Designing a minibinder against a bacterial dynein gamma chain protein

The target is a bacterial protein annotated as a dynein gamma chain, and the sequence here may be a single domain of it. The site is a helical surface of charged, polar and hydrophobic side chains.

Target sequence: MCTNGINTGQFEQMIDQIDDHIKLERRWAHTLAHNASDAGFETVGEKLHQVQALLDEVRATLDDAKDALEDDAQNASGVTVSLV

The starting binder has 94 residues and cannot be placed on the target with confidence.

Starting sequence: SNKGLSPSEKISLLIVAQHLSFILFFVKNGEDLSEKSVKELIEELEDLAEFAKKHSGSTEAVDLIKEVIDALKNGEPKEVIIELIERAIEYLES

Here is the predicted structure of the unmutated complex.
Amino acid sequence: MCTNGINTGQFEQMIDQIDDHIKLERRWAHTLAHNASDAGFETVGEKLHQVQALLDEVRATLDDAKDALEDDAQNASGVTVSLV
Amino acid sequence: SNKGLSPSEKISLLIVAQHLSFILFFVKNGEDLSEKSVKELIEELEDLAEFAKKHSGSTEAVDLIKEVIDALKNGEPKEVIIELIERAIEYLES
């Protein structure tokens, strides 16, 4: 796919970094939700659990992007880059 | 202190510092270090160490985070945990 600029490995690495960052945010949202509920802030806790669920959807979409990248790379594998 | 890192690697270290700052805030502001709380903090710190290792390659950052983990596992006082986290943040933001 991106043989002359950003190759598929570089795309995958950048997507992985986004996904790993979202994993950190998801865990923090879970921690905050737990602490909010423990402090009696039930609505805040519920909203933070909703944030956690939305972040899970973001991670699923990032996985889809990685899958598409690998498939696109396979479809483009016959593309020859002639280097001088 | 972090000379030679790519912009992406530097940003990764700042992300770690931000999450350590969140942990620091909660530890400082009355979070009891119960067995449950310690377990949750260790899990969060382990994820941070893996993030730092994978995305920055900084062995220094990983070692500093593991020092916090070790102190938590050893039951060190809250004040020691705070000092270790503050030291890690200072390094990561340098």

All structures and effects described here come from computation, not from experiment. Each candidate makes substitutions in the running best binder and replaces it only by coming out ahead.

Q: With no reliable contacts to go on, what comes of changing Glu31 to Gln in a binder loop, plus Glu44 to Asn, Asp47 to Ser and His55 to Phe in helix 2?

A: The candidate is a poorer predicted binder. Its placement is still uncertain, so contacts cannot explain why.

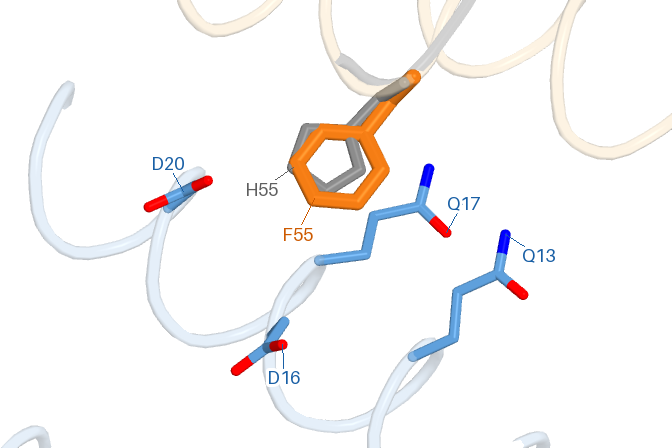
His55 to Phe, with the old side chain gray, the new one orange, and target Gln13, Asp16, Gln17 and Asp20 blue. Each close-up shows one of several predicted models, with close polar atoms joined by dashes; the text goes by what most predictions agree on, which may be fewer bonds.

Q: What about Phe22 to Lys in helix 1, where the contacts are likewise unknown?

A: This is predicted to strengthen binding and becomes the running best. Lys22 forms a salt bridge with target Glu25 and lies against target Trp28. Its charged tip and long hydrocarbon stem probably help settle the binder in one orientation.

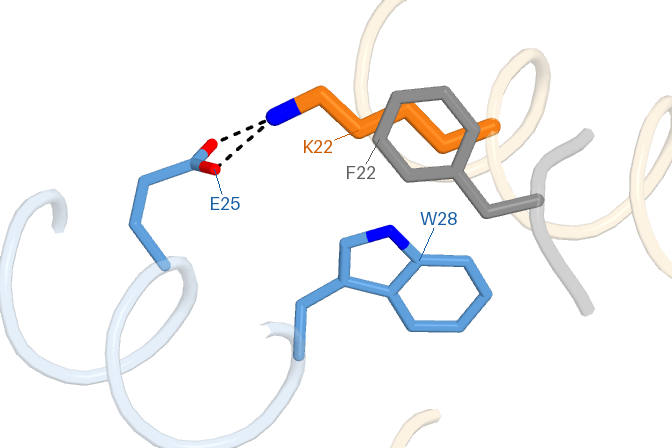
Phe22 to Lys, with target Glu25 and Trp28.

Q: Binder Ser8 hydrogen bonds to target Gln17, which Ile11 grazes, while Glu40 in helix 2 contacts target Thr31 and Asn35. How do Ser8 to Leu, Ile11 to Asn and Glu40 to Asp fare?

A: They come out ahead in the prediction and are kept. Leu8 rests against target Gln13, Met14 and Gln17, while Asn11 and Asp40 make only light contact. Leucine's broader packing may outweigh the lost hydrogen bonds, though its effect is not isolated.

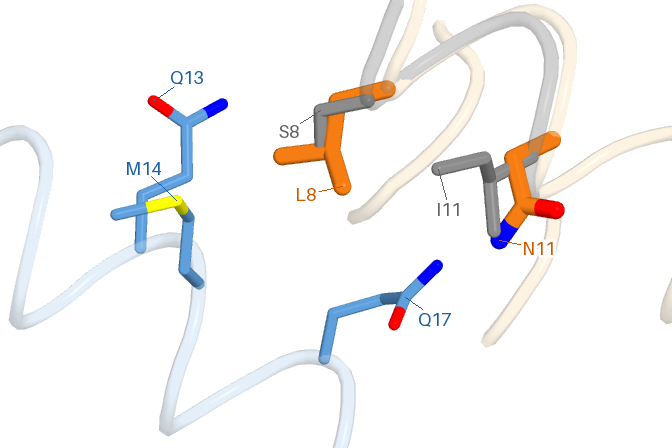
Ser8 to Leu and Ile11 to Asn, with target Gln13, Met14 and Gln17.

Q: Ile23 in binder helix 1 leans on target Trp28. What does Ile23 to Tyr do?

A: It is predicted to weaken binding. Tyrosine still meets the tryptophan, but binder Phe26 loses target Asn35. Other contacts appear, so the cause is unclear.

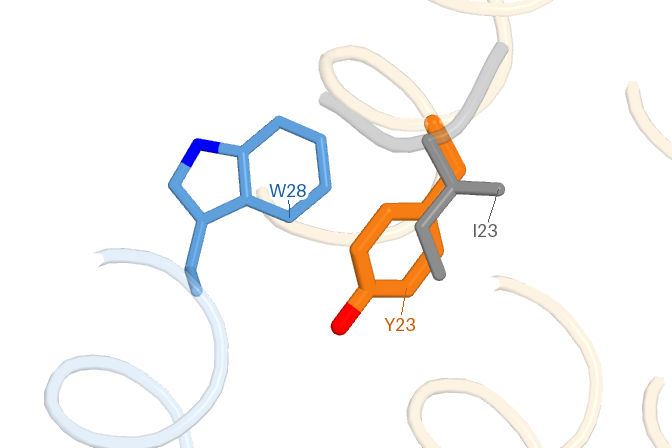
Ile23 to Tyr, with target Trp28.

Q: Neither Leu14 in binder helix 1 nor Gly30 in the loop touches the target consistently. What follows from Leu14 to Gly and Gly30 to Gln?

A: The result is a better predicted binder, and both carry forward. Gln30 only brushes target Asn35, but binder Lys36 and Asp40 gain contacts with target His34, suggesting an indirect benefit.

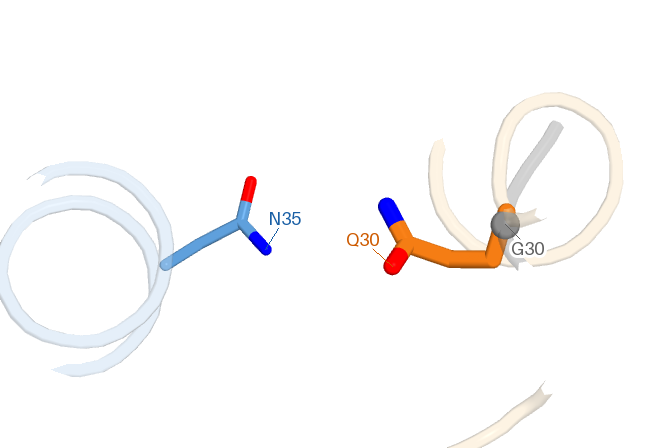
Gly30 to Gln, with target Asn35.

Q: Binder Ile23 touches target Trp28. In helix 2, Lys36 and Asp47 form salt bridges with target Asp38 and Arg27 respectively, and Phe51 nestles among target Gln17, Asp20, His21 and Leu24. What happens with Ile23 to Val, Lys36 to Arg, Asp47 to Met and Phe51 to Ala?

A: The candidate comes out far behind in the prediction. Arg36 keeps its salt bridge, but Met47 offers only packing, Val23 scarcely reaches the tryptophan and Ala51 has no stable contact. Lost packing and charge pairing may both contribute.

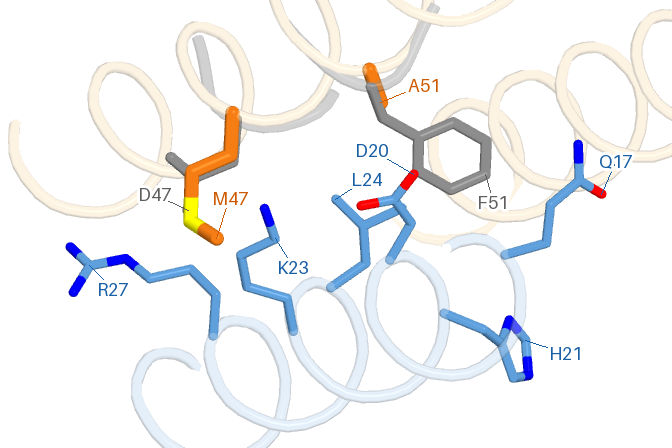
Asp47 to Met and Phe51 to Ala, with target Gln17, Asp20, His21, Lys23, Leu24 and Arg27.

Q: Binder Glu44 hydrogen bonds to target Thr31 and the backbone of target Trp28, and Phe51 sits as before. How about Glu44 to Leu with Phe51 to Asp?

A: The pair is predicted to weaken binding greatly. Leucine's side chain cannot make those hydrogen bonds. Asp51 bonds to target His21 but brings negative charge close to target Asp20, which probably repels it.

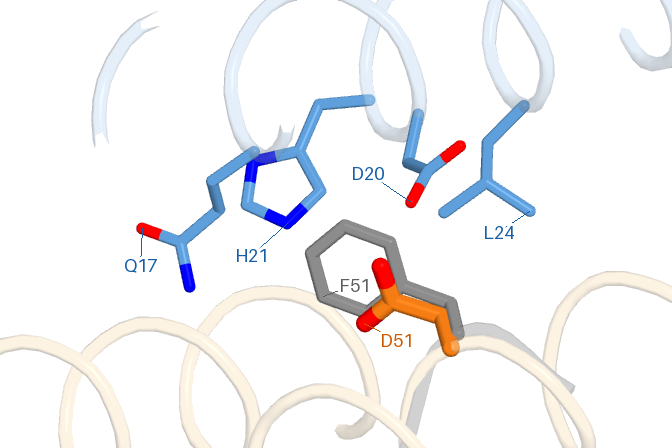
Phe51 to Asp, with target Gln17, Asp20, His21 and Leu24.

Q: Binder Lys22 pairs with target Glu25, Glu50 grazes target Lys23, and His55 lies against target Asp16, Gln17 and Asp20, hydrogen bonding to Asp20. What do Lys22 to Glu, Glu50 to Ala and His55 to Lys do?

A: They give a much poorer predicted binder with no dependable placement. Reversing the charge opposite target Glu25 is a plausible cause, but the three effects cannot be separated.

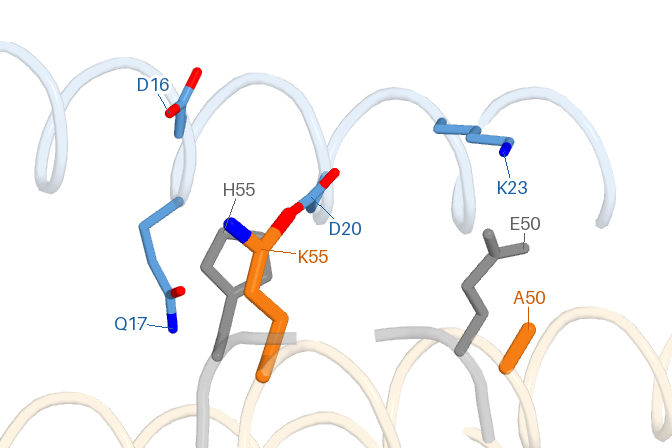
His55 to Lys and Glu50 to Ala, with target Asp16, Gln17, Asp20 and Lys23.

Q: Binder Glu44 contacts target Arg27, Trp28 and Thr31. What does Glu44 to Asn do alone?

A: It comes out ahead in the prediction and is kept. The contacts are unchanged, so they offer no explanation, though a shorter, neutral side chain may fit more comfortably. The first candidate included this same substitution, a reminder that a group's outcome need not apply to each member.

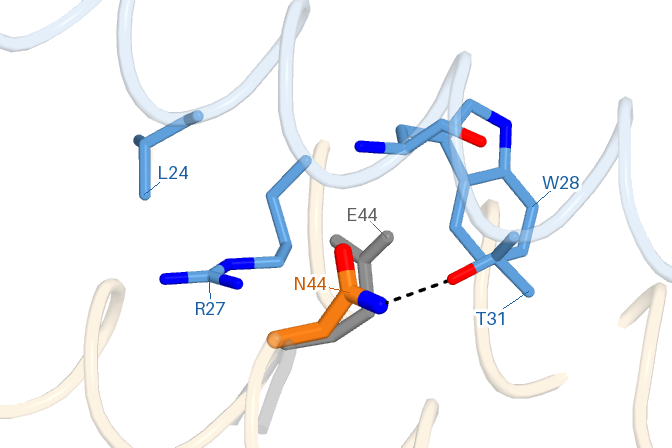
Glu44 to Asn, with target Leu24, Arg27, Trp28 and Thr31.

Q: Binder Ser12 hydrogen bonds to target Gln17, while Ser21 and Phe25 in helix 1 and Ser37 in helix 2 lack lasting target contacts. What of Ser12 to Gly, Ser21 to Val, Phe25 to Met and Ser37 to Val?

A: Together they are predicted to strengthen binding, and all join the running best. Gly12 gives up the hydrogen bond, but binder Leu8 and Ile15 gain contacts with target Gln17. Helix 1 may sit more snugly, though no single substitution can take the credit.

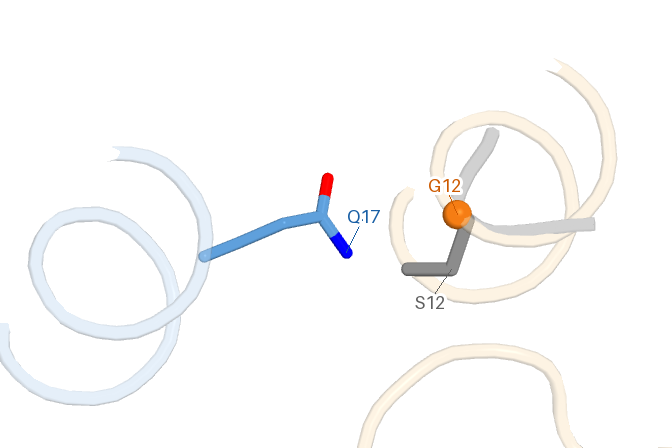
Ser12 to Gly, with target Gln17.

Q: Binder Ile15 presses on target Gln17 and His21, Glu50 now pairs with target Lys23, and His55 still bonds to target Asp20. How do Ile15 to Val, Glu50 to Gln and His55 to Ala fare?

A: This is a far poorer predicted binder. Val15 retains only target His21, Gln50 loses the salt bridge and Ala55 makes no stable contact. Binder Leu8 also loses contacts, suggesting that this end of the interface loosens.

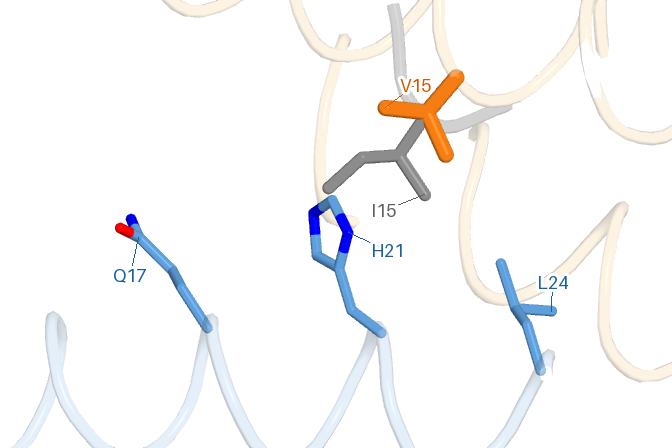
Ile15 to Val, with target Gln17, His21 and Leu24.

Q: The ring of binder Phe51 touches target Gln17, Asp20, His21 and Leu24. What is the effect of Phe51 to Gln?

A: It is predicted to weaken binding sharply. Gln51 hydrogen bonds to the backbone of target Asp20 but loses target Gln17 and His21. A need for broad, nonpolar packing here would also fit the alanine and aspartate candidates.

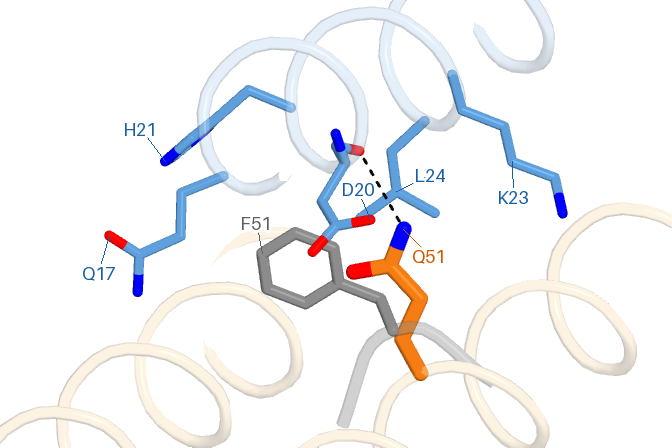
Phe51 to Gln, with target Gln17, Asp20, His21, Lys23 and Leu24.

Q: Binder Leu8 covers target Gln13, Met14 and Gln17, while binder Lys22 and Asp47 pair with target Glu25 and Arg27. What comes of Leu8 to Ser, Lys22 to Arg and Asp47 to Thr?

A: In the prediction, they come out far behind. Arg22 preserves lysine's contacts, so the likelier causes are Ser8, which only skims target Gln17, and Thr47, which trades the salt bridge for packing against target Lys23 and Leu24.

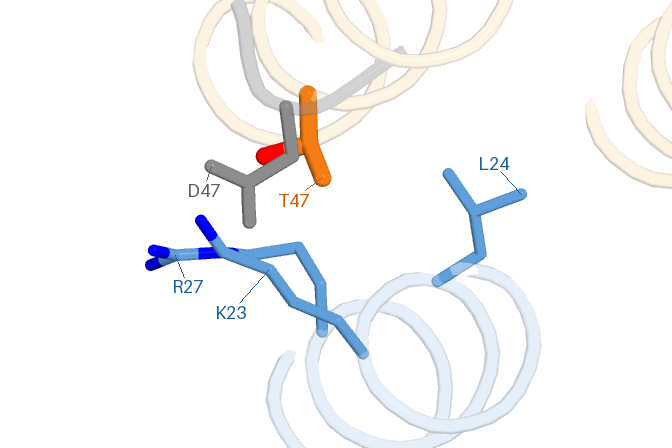
Asp47 to Thr, with target Lys23, Leu24 and Arg27.

Q: Glu43 in binder helix 2 lies along target Arg27 and forms a salt bridge with it. What about Glu43 to Asp?

A: Predicted binding is about the same, so Glu43 stays. The shorter side chain keeps the packing without the bridge, which may be dispensable because binder Asp47 pairs with the same arginine.

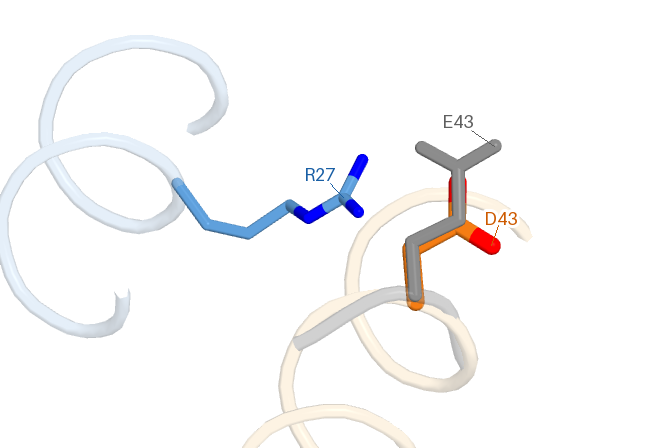
Glu43 to Asp, with target Arg27.

Q: Binder Leu8 sits against target Gln13, Met14 and Gln17, binder Gly12 grazes that Gln17, and Asp47 pairs with target Arg27. What happens with Leu8 to Ser, Gly12 to Gln and Asp47 to Trp?

A: A much poorer predicted binder results. Gln12 gains a hydrogen bond to target His21 and Trp47 meets target Lys23, but these apparently cannot replace the leucine's packing and the aspartate's salt bridge.

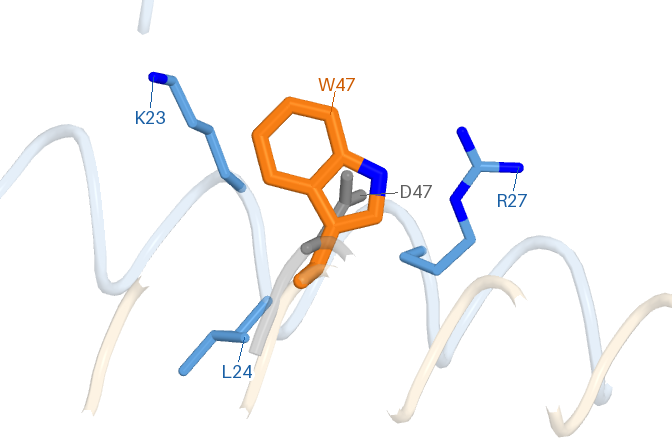
Asp47 to Trp, with target Lys23, Leu24 and Arg27.

Q: Ile15 in binder helix 1 spans target Gln17 and His21. How does Ile15 to Tyr fare?

A: It comes out far behind in the prediction. Tyr15 keeps only target His21, binder Leu8 loses packing and binder Asn44 loses its bond to the target backbone. The bulky ring may push the helices out of position.

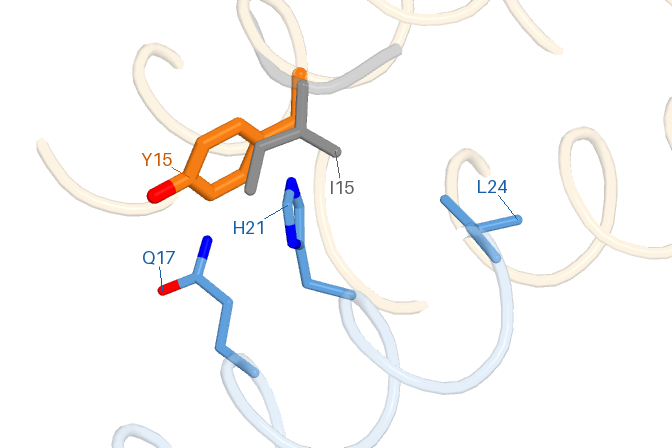
Ile15 to Tyr, with target Gln17, His21 and Leu24.

The overall best is the candidate that adds Ser12 to Gly, Ser21 to Val, Phe25 to Met and Ser37 to Val. It inherits Leu8, Asn11, Gly14, Lys22, Gln30, Asp40 and Asn44. It is a far better predicted binder than the start, with a confidently modelled interface.

Final sequence: SNKGLSPLEKNGLGIVAQHLVKILMFVKNQEDLSEKVVKDLIENLEDLAEFAKKHSGSTEAVDLIKEVIDALKNGEPKEVIIELIERAIEYLES

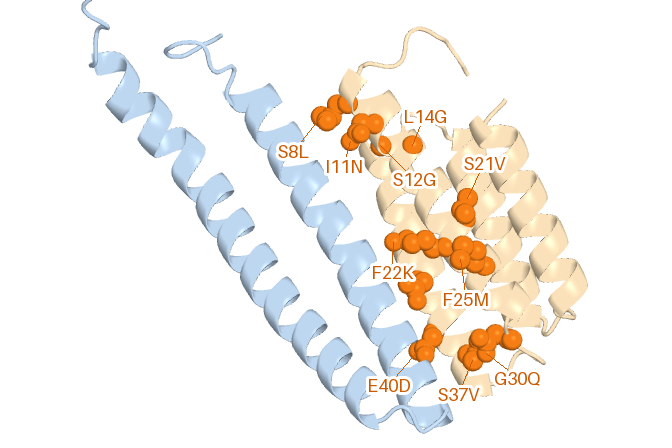
The final complex, with the target pale blue, the binder pale orange and side chains that differ from the start as orange spheres.

The predictions favor two binder helices combining well-fitted packing with complementary charges. Single substitutions give the clearest guidance: phenylalanine at 51 against target His21 and Leu24, lysine at 22 beside target Glu25 and Trp28, asparagine at 44 bonding to target Trp28 and Thr31, and isoleucine rather than tyrosine at 15 and 23.

Grouped substitutions suggest, less firmly, a hydrophobic leucine at 8 near target Met14, acidic side chains at 47 and 50 for target Arg27 and Lys23, and histidine at 55 for target Asp20. The predictions argue against small or polar replacements for binder Phe51, acids facing target Asp20 or Glu25, and giving up the salt bridge of binder Asp47 for packing alone.